# Fitting a Minibinder to a MarR-Type Domain

## The starting design and how it sits

The target is an HTH marR-type domain-containing protein from Hyphomicrobiales; proteins of the MarR family are best known as bacterial transcription regulators. The binder is a helical minibinder of 83 residues. Its structures and its binding outcomes were all computed, and no laboratory measurement of affinity stands behind any of them.

Target sequence: MELNRMSEMARAPTSLSKLDRDREVALRELDPLIVTKLWDNPCWLSFRLNFIAFRFNDPVYRWIETRYGLVRPEFVALYAVGLKGGVAAKNIVSSSGLPKNTLSRAIQKLLQRRLLKRETDPDDLRSYVLALTPAGRAIFDETMPMMEGQQTAMLSALTEAEQKQLCELMDKMVIASSTWPADLEPEGTST

Starting design: GYEEIMDLYNRLMSDDDDDAFKARFDAADAGDIDDDDEAALDAAADAFSDIWREFESATRDYIRANGMTEDQATLFLMGFYGF

Here is the predicted structure of the unmutated complex.
């Protein structure tokens, strides 16, 4: 039942609206494999989300690397600390989706460049938290308008009402995501 | 070529055994390292940054050599950050 609903949602509508006709024209101009992966795929949702996220992230990371010499995991770490100062390195590692070794080396690079600093955790004097230095803050503050501009461009195909609805729907999915199966057992595997 | 890209990717995404780096990094978080340990951490961080740049350069070269469209390049690159 659930798979049939998601597959049905992935199909183009049968009614011919201006948007549906515009979409059909655009799809014919795309690479056939892209059309298959994003539209003719029962698992269309994760593929579309990843495609859209990549199209946002890639030009941002290229701009960052060109301007500041920071590679992706280094900016990921800087951004995480910029959003919420006083963050332990382990929390950045666990929340990023990148391997621990990659993020630990990225954090070390930012410390070396004096874009991050360690500060004693006021709640546990045996440990440190990370904070941006003034130079790290300057990078964060300069990149934020550019990233917001990129987000605005991504949202420009949507009305304000659609943007609000998209946000509310994504909130539901993110909040519910802790209940999704974390371990997928192959059929026939003994438990 | 593609083999170079996969070698670089696997080195970047590995959680394999660099016990010395991990021990020094954890000790630094506890406030318990010296200047020689800090220099070793910095050297490892520099090496990783360089490998990451090589990976990105190799992927761009591969995209160009194969004449990929922008959308084809997106699908190719997503494979390293997605499914």
């Amino acid at each position: 039942m659930e798979l049939n609903r998601m597959s049905e949602m992935a199909r183009a509508p049968t009614s011919l609206s201006k948007l549906d006709r515009d979409r059909e024209v655009a799809l014919r101009e795309l690479d056939p494999l892209i059309v298959t992966k994003l539209w003719d795929n029962p698992c269309w949702l994760s593929f579309r989300l990843n495609f859209i996220a990549f199209r946002f992230n890639d030009p941002v990371y290229r701009w960052i690397e060109t301007r500041y010499g920071l590679v992706r995991p280094e900016f990921v770490a800087l951004y995480a600390v910029g959003l919420k100062g006083g963050v332990a390195a382990k929390n950045i590692v666990s929340s990023s989706g990148l391997p621990k070794n990659t993020l630990s080396r990225a954090i070390q690079k930012l410390l070396q460049r004096r874009l991050l600093k360690r500060e004693t955790d006021p709640d546990d004097l045996r440990s440190y938290v990370l904070a941006l230095t003034p130079a790290g803050r300057a990078i964060f503050d300069e990149t934020m308008p550019m990233m917001e501009g990129q987000q605005t461009a991504m949202l420009s195909a949507l009305t304000e009402a659609e943007q609000k609805q998209l946000c509310e729907l994504m909130d539901k999915m993110v909040i519910a995501s802790s209940t999704w199966p974390a371990d997928l057992e192959p059929e026939g595997t003994s438990t | 070529g593609y083999e170079e890209i996969m070698d670089l990717y696997n080195r970047l995404m590995s959680d394999d055994d660099d016990d010395a780096f991990k021990a020094r990094f954890d000790a630094a978080d506890a406030g318990d390292i010296d200047d020689d340990d800090e220099a070793a951490l910095d050297a490892a961080a520099d090496a990783f940054s360089d490998i990451w740049r090589e990976f990105e350069s190799a992927t761009r070269d591969y995209i160009r050599a194969n004449g990929m469209t922008e959308d084809q390049a997106t699908l190719f690159l997503m494979g390293f950050y997605g499914f």

The starting design laid four helices across the target. At one end, binder helices 1 and 2 met a basic stretch of the target: binder D18 paired with target R105 and binder D29 with target R118, while binder F21 and F25 lay against S104, R105 and I107. Helix 3 ran along the middle, where W52 covered target V71, R72 and P73 and R53 paired with target E65. Helix 4 and the tail covered a greasy patch of target F47, F51 and F54, with binder E70 and D71 both facing target R55.

## Helix 3, helix 4 and the tail

The first step combined L41M, S49L and D71T. Together these substitutions were predicted to hurt, and badly, so the starting design remained the current lead. L41 had rested on target Q108, S49 had hydrogen-bonded to target E74, and D71 had paired with target R55 while touching I34. The model could not place the new side chains with confidence, so the contacts offer no explanation.

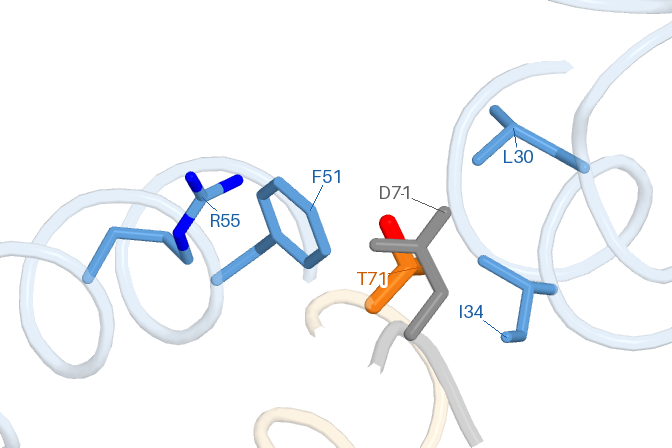
Close-up of D71T near target L30, I34, F51 and R55, with the old side chain in gray, the new one in orange and the target's residues in blue. In every panel, a dashed line is a polar contact in that particular model; a bond that most other predictions lack is treated as absent in the text.

The second step brought D18Q, F25V and F83M. As a result, predicted affinity decreased sharply, and the lead stayed put. Neither Q18 nor V25 kept a steady contact, where D18 had paired with target R105 and F25 had covered A89, S104 and I107. In the tail, M83 moved from target S46 and F47 to N50 and F54. Contacts from helix 1 and the first loop also disappeared. Glutamine carries no charge to offer R105, which may be part of the loss.

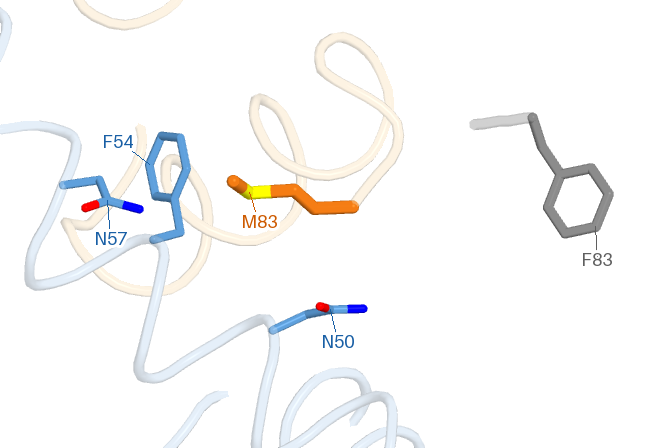
Close-up of F83M near target N50, F54 and N57, with the old binder laid onto the new pose.

The third step paired F48M, in helix 3, with F83M again. This variant was predicted to gain affinity for the target, and it became the current lead. F48 had touched target T102 and R105; M48 kept both and added P73 and A106. M83 kept S46 and F47 and added N50. Methionine's flexible side chain may suit these surfaces, though the pair was tested only together.

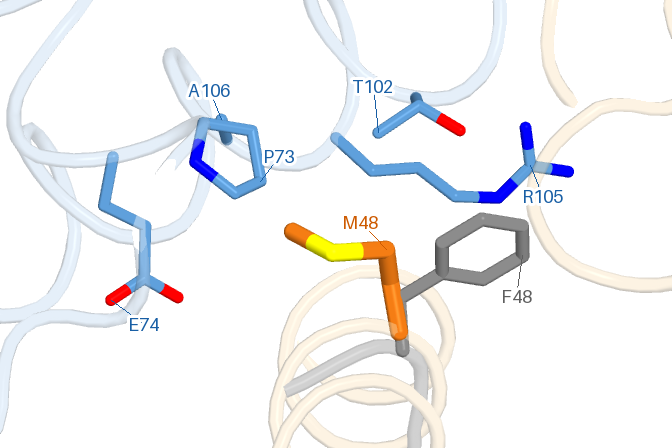
Close-up of F48M near target P73, E74, T102, R105 and A106.

## The first loop and helix 2

Next came D15L, D42L and R53N. The changes were predicted to hurt, and the lead was kept. D15 had touched target P99 and K100 and bonded to the backbone of K100; L15 sat against R105 instead, while neighboring D16 took over contacts with P99, K100 and N101. L42 still touched Q112 but lost the hydrogen bond to Q108. N53 made only slight contact with E65 and V71. Asparagine is uncharged, so the salt bridge from R53 to E65 could not survive, a likely contributor to the loss.

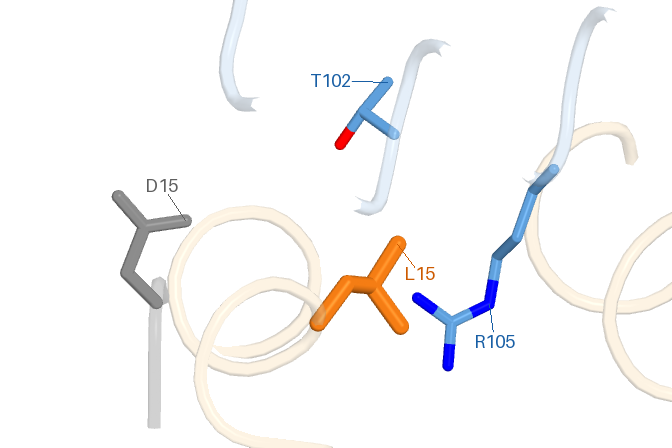
Close-up of D15L near target T102 and R105, with the old binder laid onto the new pose.

The following step joined F21I, at the start of helix 2, to Y81F, in the tail. As a result, affinity was predicted to decrease, and neither substitution was carried forward. F21 had covered target S104 and R105, but I21 only grazed R105. F81 held on to F54 and lost R72. Binder D18 also lost its salt bridge with R105, even as D26 gained one with K100. Isoleucine lacks the flat aromatic ring of phenylalanine, which may explain the thinner contact at position 21.

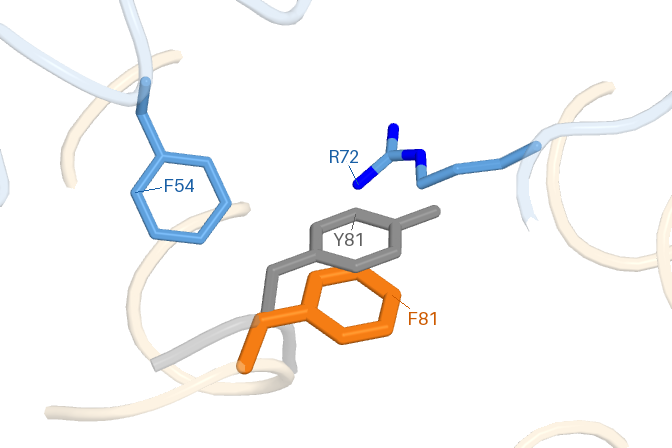
Close-up of Y81F near target F54 and R72.

## The helix 4 face

D71I and L77P, both in helix 4, were tried together. The variant was predicted to lose affinity for the target, leaving the lead unchanged. I71 gained greasy contacts with target L30, I34 and F51 but gave up the salt bridge with R55. P77 kept only a trace of the contact L77 had made with F54. Proline tends to disturb helices, so it may have contributed as much as the lost charge.

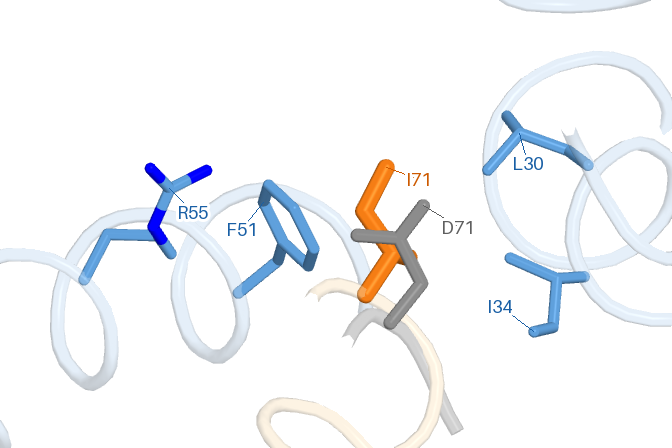
Close-up of D71I near target L30, I34, F51 and R55.

The next step put a larger side chain at the same place, D71W, alongside F21Y and A30D. These changes, too, were predicted to hurt, and the lead stood. W71 spread over target L27, I34, L38, W39 and F51, again without the R55 salt bridge. Y21 kept S104 and R105 and added a hydrogen bond to the backbone of S104, while position 30 made only slight contact before and after. More contact did not bring a better result; the lost charge pairing at R55 is one possible reason.

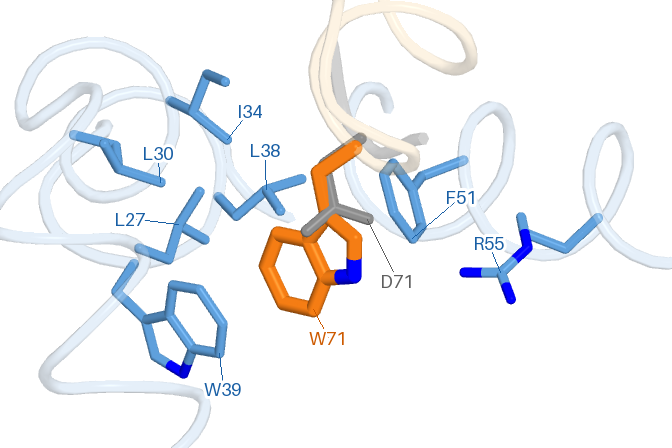
Close-up of D71W near target L27, L30, I34, L38, W39, F51 and R55.

M13F, in helix 1, was then combined with M83F, which restored the starting residue in the tail. As a result, predicted affinity decreased by a large margin, and M83 stayed in the lead. F13 rested on target P99 just as M13 had. F83 kept S46 and F47 but lost N50. Farther off, D29 lost its salt bridge with R118, and M48 lost P73 and A106. Those scattered losses fit the result, but which substitution caused them is unclear.

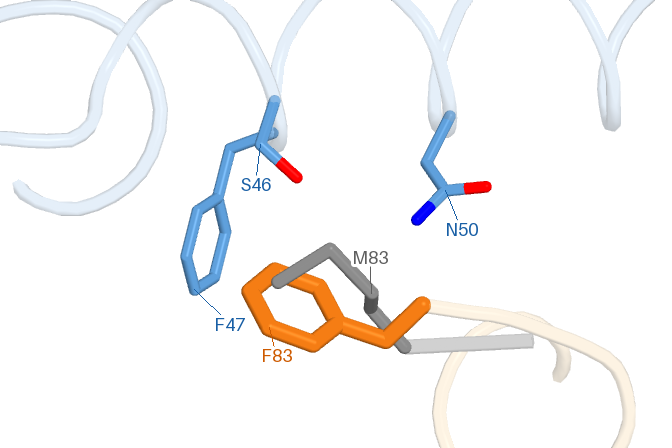
Close-up of M83F near target S46, F47 and N50.

## The Q108 side and the first helix

L41H, D42N and R60Q all fell in helix 3. The variant was predicted to lose much of its affinity for the target, and the lead did not change. H41 still touched Q108, and N42 still bonded to Q108 and touched Q112. R60, which had sat near the like charge of target R62, became a glutamine without steady contact. Elsewhere, D46 lost its hydrogen bond to Q112 and W52 its contact with T102. These modest differences do not explain so large a drop.

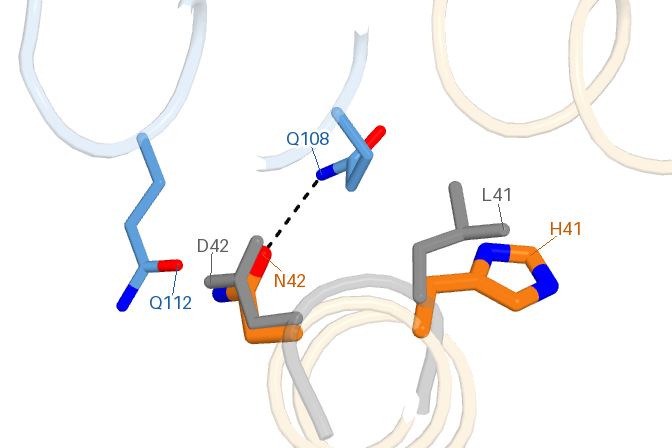
Close-up of L41H and D42N near target Q108 and Q112.

D16G, in the first loop, came with E38K, early in helix 3. The pair was predicted to do essentially nothing, and the lead was retained. D16 had made a backbone hydrogen bond to target N101, which G16 reduced to slight contact. E38 had bonded to Q108, and K38 found no steady partner. Both contacts seem to matter little, at least when lost together.

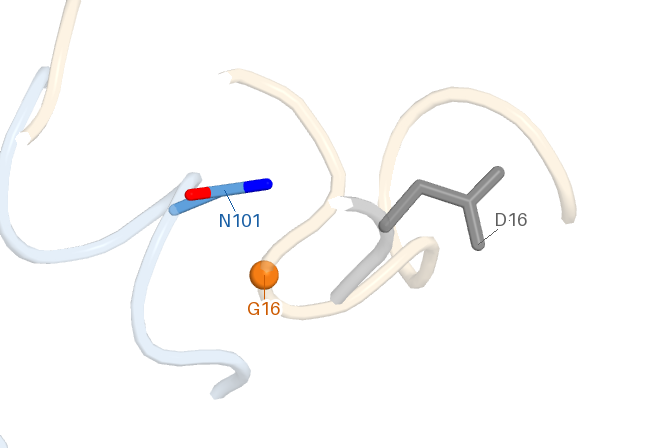
Close-up of D16G near target N101.

L12K and D29N followed, in helices 1 and 2. As a result, affinity was predicted to decrease greatly, and both were dropped. The binder shifted on the target. L12's backbone hydrogen bond to T102 was lost, as was D29's salt bridge with R118; N29 instead made a backbone bond to N101. M13 left P99, and D18 lost R105. Asparagine has no charge to pair with R118, which may have helped loosen this end.

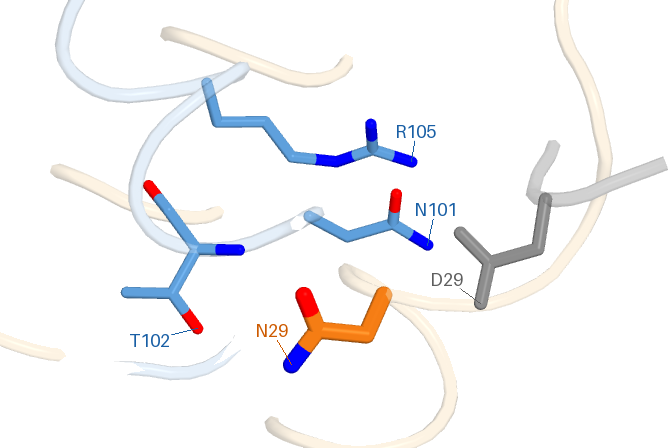
Close-up of D29N near target N101, T102 and R105, with the old binder laid onto the new pose.

## The middle of helix 3

M48Y and S49E were joined by L77V in helix 4. The variant was predicted to lose affinity for the target, so M48 and its companions stayed. Y48 bonded to T102 and kept R105, but lost P73 and A106. E49 gained a salt bridge with target K109 yet sat close to E74, another acid. V77 still touched F54. Repulsion between E49 and E74 may have offset the new pairing.

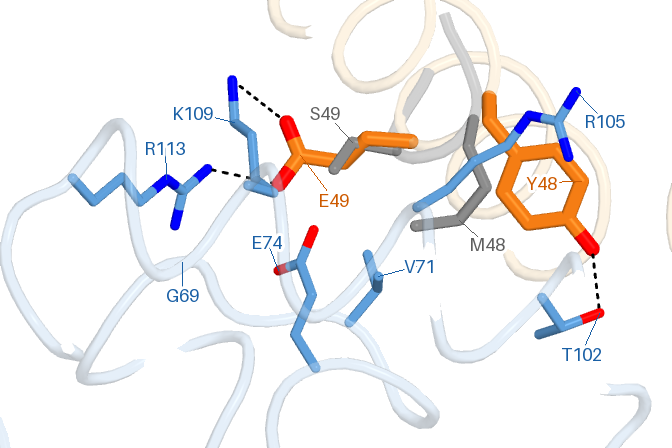
Close-up of M48Y and S49E near target G69, V71, E74, T102, R105, K109 and R113.

M48T was tried next, with L41K. The changes were predicted to hurt, and the lead held its place. T48 bonded to R105 but lost P73, T102 and A106. K41 still touched Q108, though it now sat near the like charge of target R118. Threonine is shorter than methionine, which fits the reduced contact at position 48.

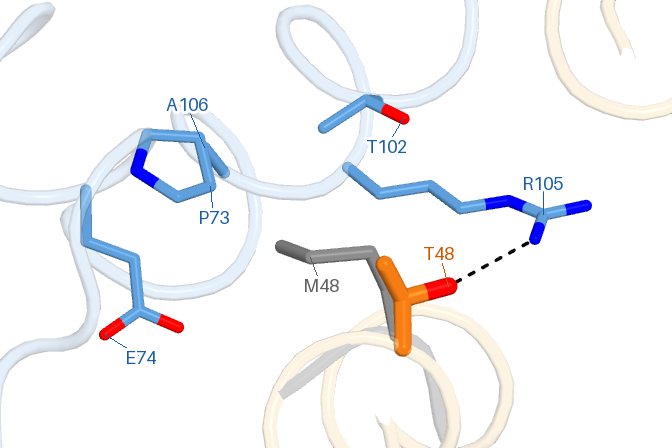
Close-up of M48T near target P73, E74, T102, R105 and A106.

D42L then returned, this time with Y81W. As a result, predicted affinity decreased markedly, and neither was kept. L42 touched both Q108 and Q112 but lost the hydrogen bond that D42 had made to Q108, since leucine's side chain cannot form one. W81 only grazed R72 and lost F54. Either change could have contributed.

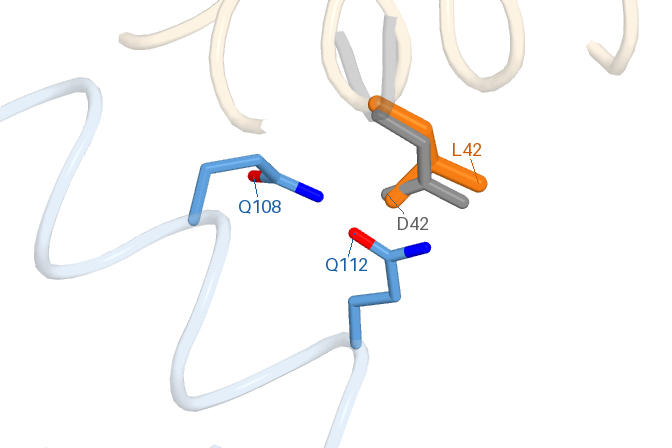
Close-up of D42L near target Q108 and Q112.

S49R, D71Y and L75W came together. The variant was predicted to lose a great deal of affinity for the target, and the lead remained. R49 paired with target E74 but crowded the like charges of K109 and R113. Y71 touched L30 and F51 without the salt bridge to R55. W75 spread from I34 onto K37, L38, F47 and F51. The gains in contact evidently did not compensate, and like charges around R49 may be one reason.

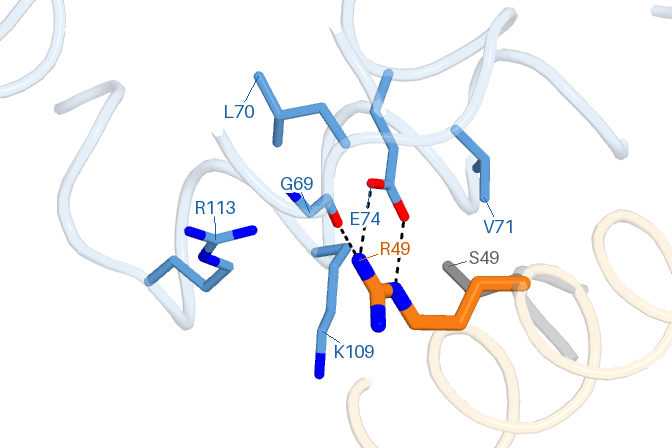
Close-up of S49R near target G69, L70, V71, E74, K109 and R113.

## Helix 2 and helix 4 together

K22D, in helix 2, was combined with D34T, in the loop after it, and L75V, in helix 4. This set was predicted to help, and it replaced the current lead. K22 had made no steady contact; D22 formed a salt bridge with target K100, a natural match of opposite charges. Position 34 touched nothing steadily before or after. V75 kept I34 and added F47 and F51. D71 gave up its salt bridge with R55 for a hydrogen bond to the backbone of D31, while M78 took up F47 as M83 let it go. The three substitutions were not separated, so the credit is shared.

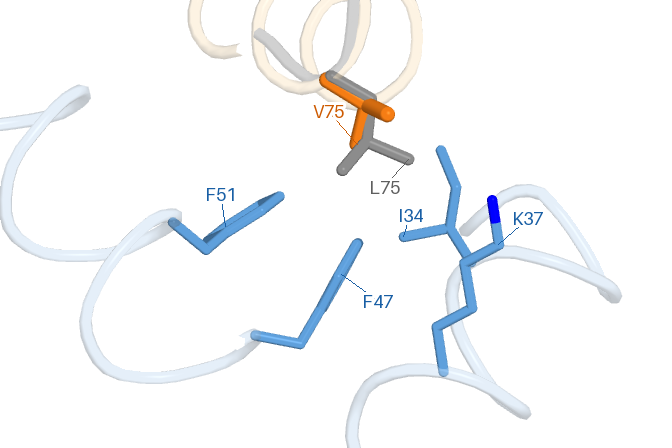
Close-up of L75V near target I34, K37, F47 and F51.

This last lead was the best design overall. It differs from the start by K22D, D34T, F48M, L75V and F83M, and was predicted to bind better than the starting design.

Final design: GYEEIMDLYNRLMSDDDDDAFDARFDAADAGDITDDDEAALDAAADAMSDIWREFESATRDYIRANGMTEDQATVFLMGFYGM

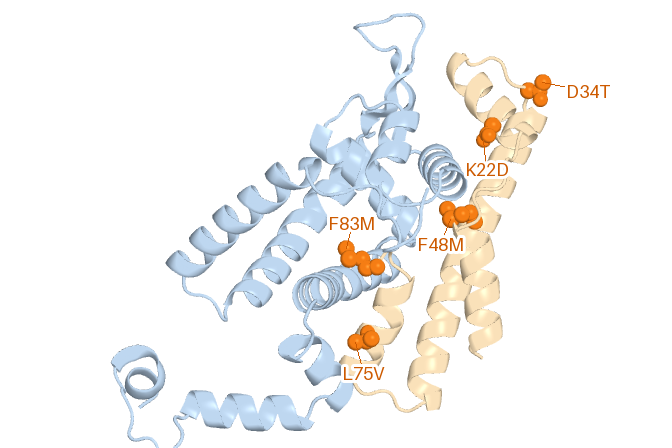
The whole final complex, with the target in pale blue, the binder in pale orange, and the side chains that differ from the start as orange spheres.

## What this target asks of a binder

The predictions favor acids facing the target's basic residues: D18 toward R105, D22 toward K100, D29 toward R118 and E70 toward R55. Neutral replacements at 18 and 29 each belonged to sets that fell sharply. D71 is also best kept, since threonine, isoleucine, tryptophan and tyrosine all appeared in losing sets; yet its salt bridge with R55 is not essential, because the final design lacks it.

Along helix 3, methionine at 48 is favored for reaching P73, T102, R105 and A106; tyrosine and threonine covered less. L41, D42, S49 and R53 are safest unchanged, as every replacement tried there came in a losing set. In helix 2, F21 and F25 favor staying phenylalanine. Against the patch of F47, F51 and F54, the predictions favor valine at 75 over tryptophan, with L77 and Y81 left alone and methionine at 83.

What to avoid is added bulk for its own sake, charges placed beside their like, and the loss of a charge that has a partner. Positions 16 and 38 look more forgiving. Since every step changed at least two residues, each of these lessons remains a leaning rather than a proof.